# Substitutions in a nanobody against a DUF493 domain-containing protein

The target was a DUF493 domain-containing protein from Bacteroidota, or possibly one domain of it. The site comprised its first and last helices, nearby strand residues and its C-terminal tail.

Target sequence: MEPSQFRDLLNENNAWPSVYMFKFICPSDASTIAEVKGLFQGEISDLVMRDSSNGNYVSITIKTRVHDAGEVITYYEKASHIKGLMAL

Starting nanobody (VHH): QVQLQESGGGSVQAGGSLTLSCAASGYTDSIKVMGWFRQAPGKENEGVAAINLDGGIATYADSVKGRFTISRDNAKDTVYLRMNSLKPEDTAIYYCASARLAVFPPEAYTYWGQGTQVTVSS

Co-folded model of the target and the binder:
């Protein structure tokens, strides 16, 4: 599981519950994009996508309501299993 | 437990190049991302570059974009930082780090190397 340092940083910078913004960079193929969207199971309050200049990658910004730092970390854990993804 | 060993640091003139390497050992199957961070005297630790080991997506700090390239070898346990067009402001201790989460900010990284000095003289 994530070190307590990351959880502490999330708690210091956020008040819960809140709308949290996730930013991902991943390969721009349809199956990867679907995996990213699928992590949120219809909980998305806002979604913005932008292609890289060469079209190989996509930036995906997702806003969703979260109830605590643990929920944020759980989203990052699930996202980390998606090939080629980096959360910013 | 993961151990990280940096190499390749040194002194170069401005405009020069260096390549850093970082070898990971131990429980490396848990590693999702490896990255390079640097700390100049009197400054906070800053992210330089990171790469997802499962797919090869690289992220860079704006200050190094276009000059530095992070890469991995085919075995996935070693990453490199090729640094071109070096500037005096690139002078810092460079740290390799690894994370189980594919996240760029340094707070997400669990294991850290000892650091290697890079000095760029004008």

No experiment informed this work; all structures and binding outcomes were computational predictions. Residues were numbered sequentially along each chain, without an antibody numbering scheme. Each step was made from, and compared with, the best design so far.

## Asparagine 52 to serine, aspartate 54 to tryptophan, alanine 102 to valine

This combination ranked far worse and was dropped. Binder Asn52, Asp54 and Ala102 had all formed hydrogen bonds to the backbone of the target's tail, at Leu85, Gly84 and Ala87 respectively. The variant could not be placed reliably, and no single substitution could be blamed.

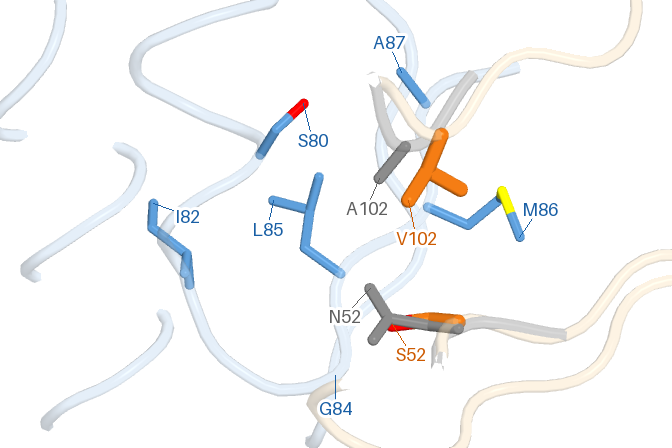
Alanine 102 to valine and asparagine 52 to serine, overlaid on the earlier pose near target Ser80, Leu85 and Ala87, with old side chains gray, new ones orange and target residues blue. The close-ups each come from a single predicted structure, whose polar contacts are dashed; the text counts only contacts that most of the models share.

## Leucine 101 to glycine

Glycine at this CDR3 position was predicted to bind far worse. Leu101 had rested against target Glu2, Phe6, Tyr76 and Glu77, bridging two helices. Losing that bridge, and loosening the loop, probably explained why no dependable complex emerged.

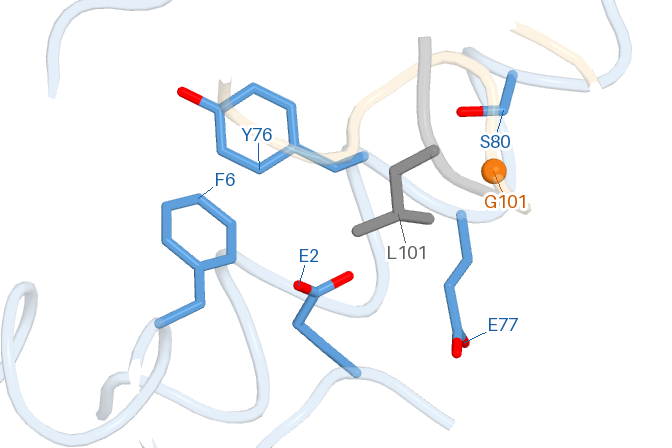
Leucine 101 to glycine, overlaid on the earlier pose near target Phe6, Tyr76 and Glu77.

## Aspartate 54 to arginine

This charge reversal in CDR2 came out far behind the starting design. Asp54 had lain against target Lys83 and shared a backbone hydrogen bond with Gly84. The variant's placement was uncertain, so its contacts offered no explanation.

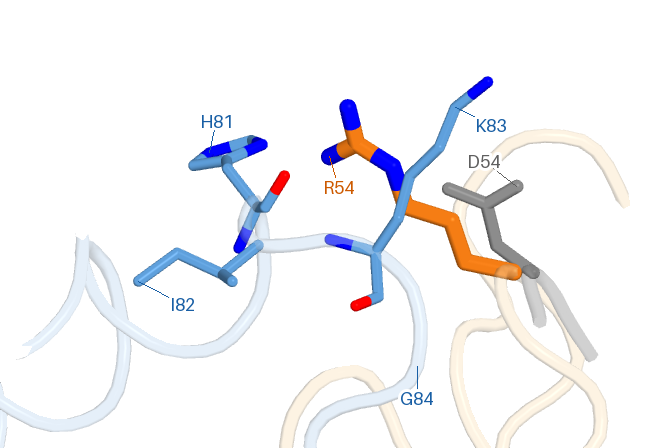
Aspartate 54 to arginine, overlaid on the earlier pose near target His81, Lys83 and Gly84.

## Aspartate 54 to isoleucine

Isoleucine also ranked far worse, with no reliable binding mode. Its branch close to the main chain may have disfavored the loop shape that paired with target Gly84.

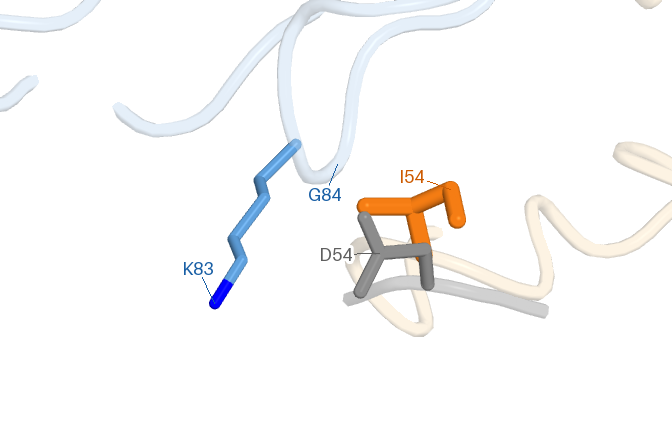
Aspartate 54 to isoleucine, overlaid on the earlier pose near target Lys83 and Gly84.

## Threonine 59 to isoleucine

This CDR2 substitution ranked about the same and was not kept. Thr59 had contacted target Leu88, and isoleucine also reached Ile25 and Met86. The added hydrophobic contact brought no clear predicted benefit.

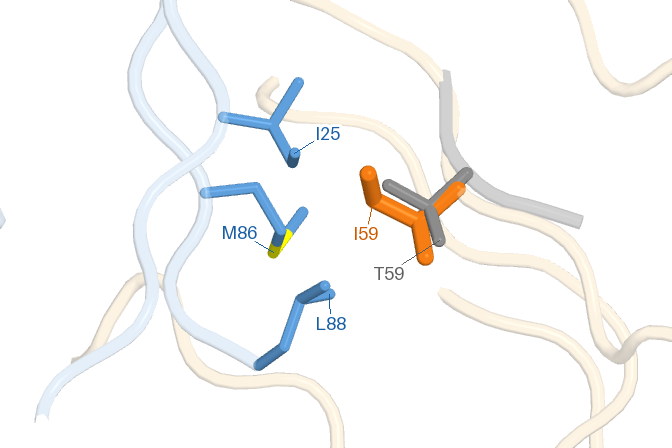
Threonine 59 to isoleucine, with target Ile25, Met86 and Leu88.

## Lysine 32 to tyrosine

With tyrosine here in CDR1, the nanobody was predicted to bind far worse. Lys32 had only grazed target Ser80 and His81, which did not explain why the variant lacked a well-defined position.

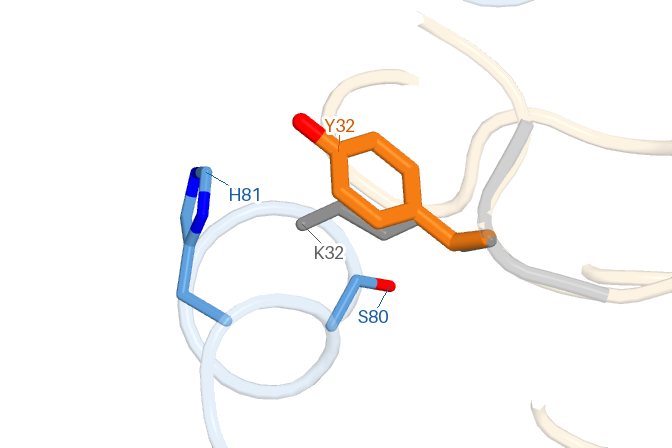
Lysine 32 to tyrosine, overlaid on the earlier pose near target Ser80 and His81.

## Valine 33 to isoleucine, glycine 55 to alanine, threonine 110 to arginine

The prediction put this variant far behind. Binder Val33 had sat against target Met86, while Gly55 and Thr110 had brushed target Gly84 and Pro3 respectively. All three residues grew, so crowding was possible, but there was no trustworthy complex in which to check it.

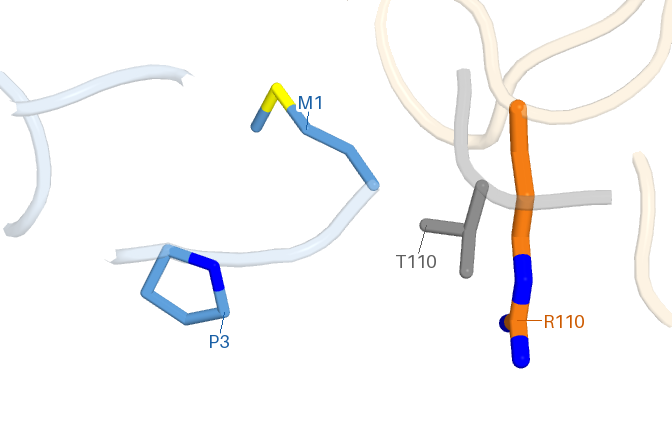
Threonine 110 to arginine, with target Met1 and Pro3.

## Alanine 102 to tryptophan

Tryptophan at this CDR3 position ranked far worse. Ala102 had nestled against target Ser80, with its backbone hydrogen-bonded to Ser80 and Ala87. So close an approach probably left little room for a larger side chain. Like the earlier variant containing Val102, this one could not be placed with confidence.

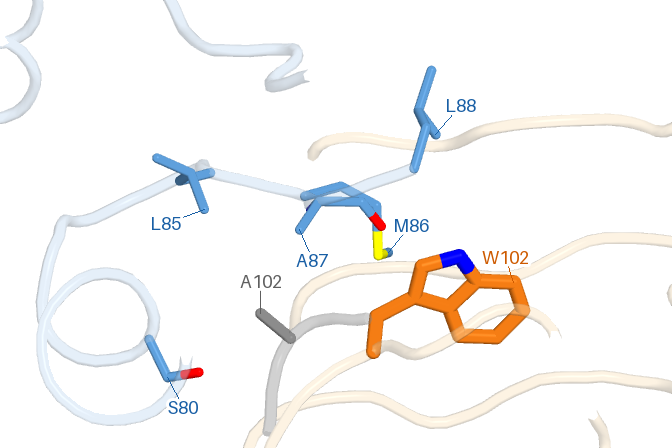
Alanine 102 to tryptophan, overlaid on the earlier pose near target Ser80, Leu85 and Ala87.

## Aspartate 29 to glycine, proline 105 to arginine, threonine 110 to aspartate

Together these substitutions ranked far better, giving a new best design so far. In CDR3, Pro105 had skimmed target Ala87 and Leu88, whereas Arg105 lay against target Phe6. Position 110 traded a faint contact with target Pro3 for one with Glu2, and position 29, in CDR1, had no persistent contact before or after. Binder Thr59 lost its contact with target Leu88.

Arginine's longer reach was a plausible source of the gain, but no substitution was tested alone, and altered loop shapes could also have contributed.

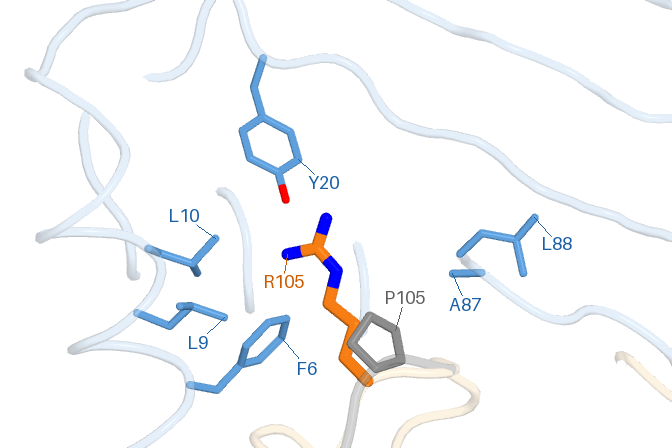
Proline 105 to arginine, with target Phe6, Tyr20, Ala87 and Leu88.

## Alanine 50 to methionine, glutamate 107 to glutamine, aspartate 110 to phenylalanine

This set came out far behind the updated design. Position 50 still met target Met86, position 107 still met Gln5, Phe6 and Leu9, and Phe110 gained contact with target Met1. However, binder Arg100 lost its salt bridge to target Glu77, and Leu101 parted from target Phe6, suggesting an unfavorable shift of CDR3.

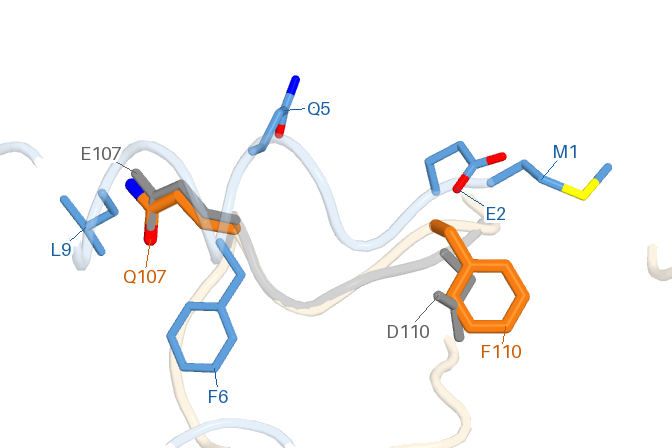
Glutamate 107 to glutamine and aspartate 110 to phenylalanine, with target Met1, Gln5, Phe6 and Leu9.

## Isoleucine 57 to leucine, arginine 100 to glutamine, leucine 101 to asparagine

The combined variant was predicted to bind far worse and had no dependable placement. Binder Ile57 had contacted target Pro27, Tyr57 and Gly84, and Arg100 had paired with target Glu77. Putting polar asparagine where Leu101 had met target Phe6 and Tyr76 was a likely cause, though it was not isolated.

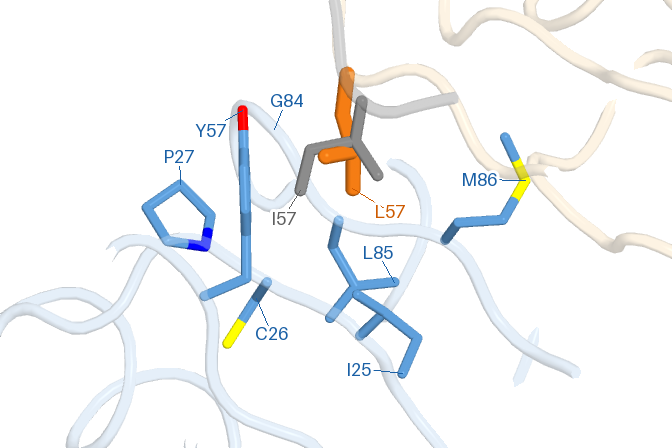
Isoleucine 57 to leucine, with target Pro27, Tyr57 and Gly84.

## Arginine 100 to tyrosine

Tyrosine left the ranking essentially unchanged and was not adopted. The salt bridge to target Glu77 gave way to a glancing contact with Ser80, while binder Asp54 settled against target Lys83. The salt bridge therefore appeared dispensable.

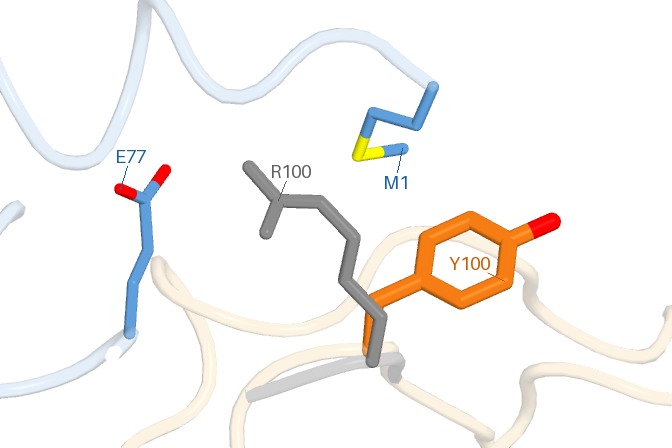
Arginine 100 to tyrosine, with target Met1 and Glu77.

## Arginine 100 to lysine

Lysine came out about level, so arginine stayed. Despite its positive charge, Lys100 did not pair with target Glu77 and only brushed Met1 and Ser80. Salt bridges compete with solvation by water, which may explain why losing this one mattered little.

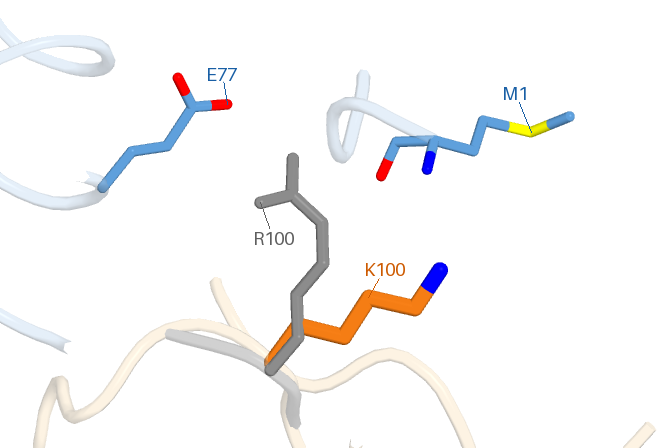
Arginine 100 to lysine, with target Met1 and Glu77.

## Aspartate 54 to arginine

In the design carrying Gly29, Arg105 and Asp110, this substitution ranked better and was carried forward. Asp54 had made only marginal contact with target Lys83 in that background. Arg54 lay along Lys83, hydrogen-bonded to the backbone of target His81 and restored the main-chain bond to Gly84.

Arginine is well suited to reaching exposed carbonyls at a helix end, which may account for the gain. The same substitution had ranked far worse in the starting design, so its value depended on the rest of the nanobody.

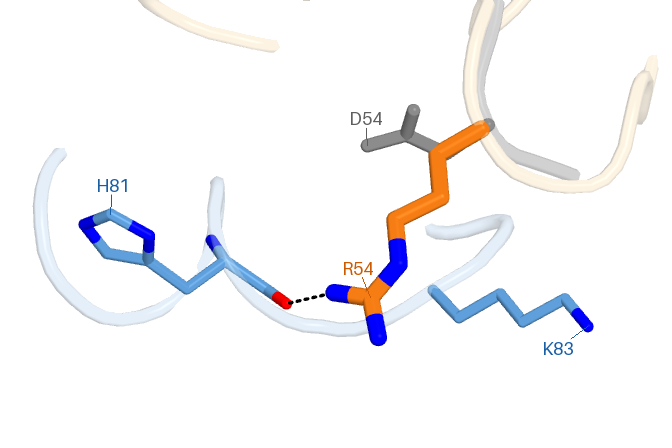
Aspartate 54 to arginine, with target His81 and Lys83.

## Arginine 105 to phenylalanine

Phenylalanine was predicted to bind far worse. In the best design so far, Arg105 had hydrogen-bonded to target Tyr20 and Tyr76 and rested on Leu88. The ring contacted target Phe6, Tyr76 and Leu88 but could not replace those bonds, a likely reason for the decline. Binder Phe104 also lost target Met86, and Arg100 its salt bridge. New contacts with target Met1 and Tyr57 did not compensate.

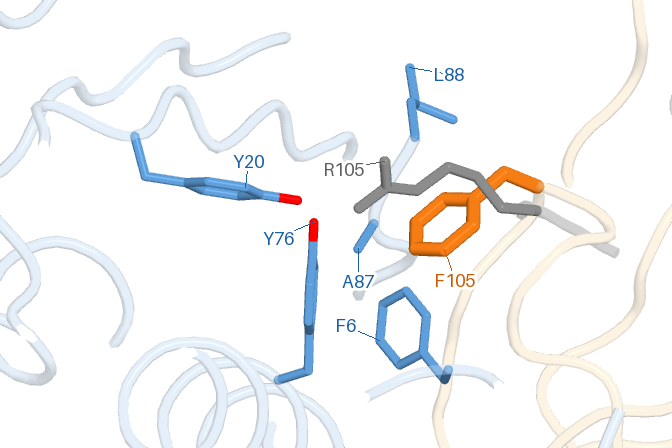
Arginine 105 to phenylalanine, with target Phe6, Tyr20, Tyr76 and Leu88.

## Valine 33, isoleucine 57 and valine 103, each to leucine

The three leucines ranked far worse. Leu33 retained target Met86, and Leu57 kept target Gly84 while exchanging Pro27 for Ile25, Tyr57, Leu85 and Met86. Leu103 extended beyond target Tyr76 to Phe6, Ala87 and Leu88, while binder Ala108 lost contact with Phe6. The contacts did not readily explain so large a decline, although the altered side-chain shapes may have strained the fit.

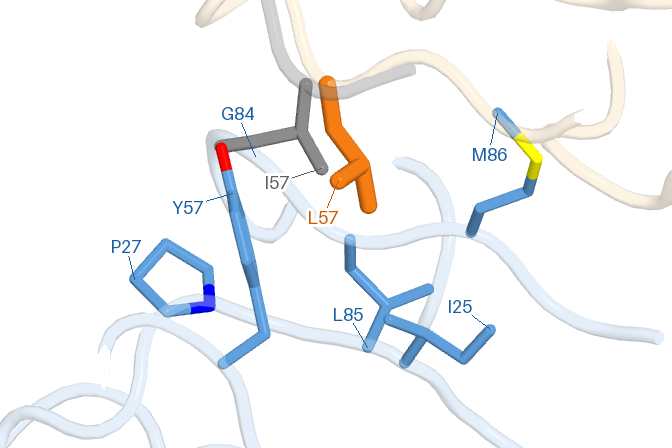
Isoleucine 57 to leucine, with target Ile25, Pro27, Tyr57 and Met86.

## Leucine 101 to serine

Serine came out far behind in the prediction, with no reliable complex. Leu101 had spanned target Phe6, Tyr76 and Glu77. Together with the glycine variant and the set containing asparagine, this suggested that the aromatic patch needed a substantial hydrophobic partner.

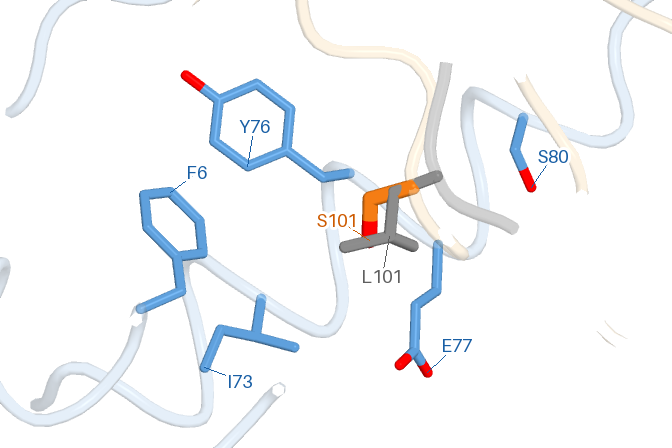
Leucine 101 to serine, with target Phe6, Tyr76 and Glu77.

## Glycine 55 to arginine

Arginine at this CDR2 position ranked far worse. Gly55 had scarcely reached target Lys83, whereas Arg55 contacted target Pro27, Lys83 and Gly84 and formed a salt bridge with the target's Asp29. Meanwhile, binder Arg54 lost its backbone bond to Gly84, and Leu101 lost target Phe6 and Tyr76. The new interactions apparently came at the expense of more valuable ones.

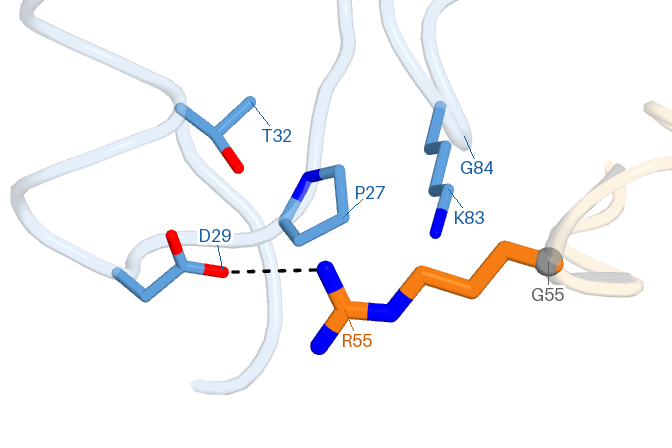
Glycine 55 to arginine, with target Pro27, Asp29, Lys83 and Gly84.

## The resulting design and what the predictions favored

The best design overall ranked far better than the start. It combined aspartate 29 to glycine, aspartate 54 to arginine, proline 105 to arginine and threonine 110 to aspartate.

Final sequence: QVQLQESGGGSVQAGGSLTLSCAASGYTGSIKVMGWFRQAPGKENEGVAAINLRGGIATYADSVKGRFTISRDNAKDTVYLRMNSLKPEDTAIYYCASARLAVFRPEAYDYWGQGTQVTVSS

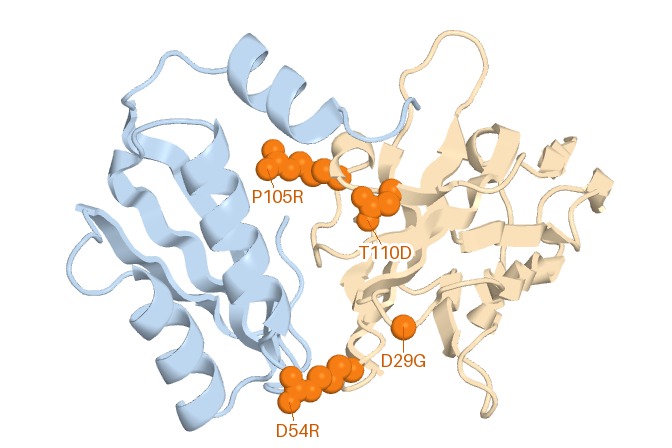
The final complex, with the target pale blue, the binder pale orange and side chains that differ from the start as orange spheres.

The predictions favored a binder that hydrogen-bonded along the backbone of the target's tail, through Asn52 and Arg54 in CDR2 and Ala102 and Phe104 in CDR3. Binder Val33, Ala50 and Ile57 supplied nonpolar contacts around that tail. Against the helices, they favored hydrophobic Leu101 on target Phe6 and Tyr76, a small residue at 102, and a long hydrogen-bond donor at 105 for target Tyr20 and Tyr76. Arginine at 54 helped only in the design already carrying Gly29, Arg105 and Asp110.

Binder positions 59 and 100 tolerated the single substitutions tried. The predictions disfavored small or polar residues at 101, bulk at 55 or 102, tyrosine at 32, isoleucine at 54 and phenylalanine at 105. Extra contacts were a poor trade when they disturbed the backbone pairing or drew Leu101 away from the target's aromatic patch.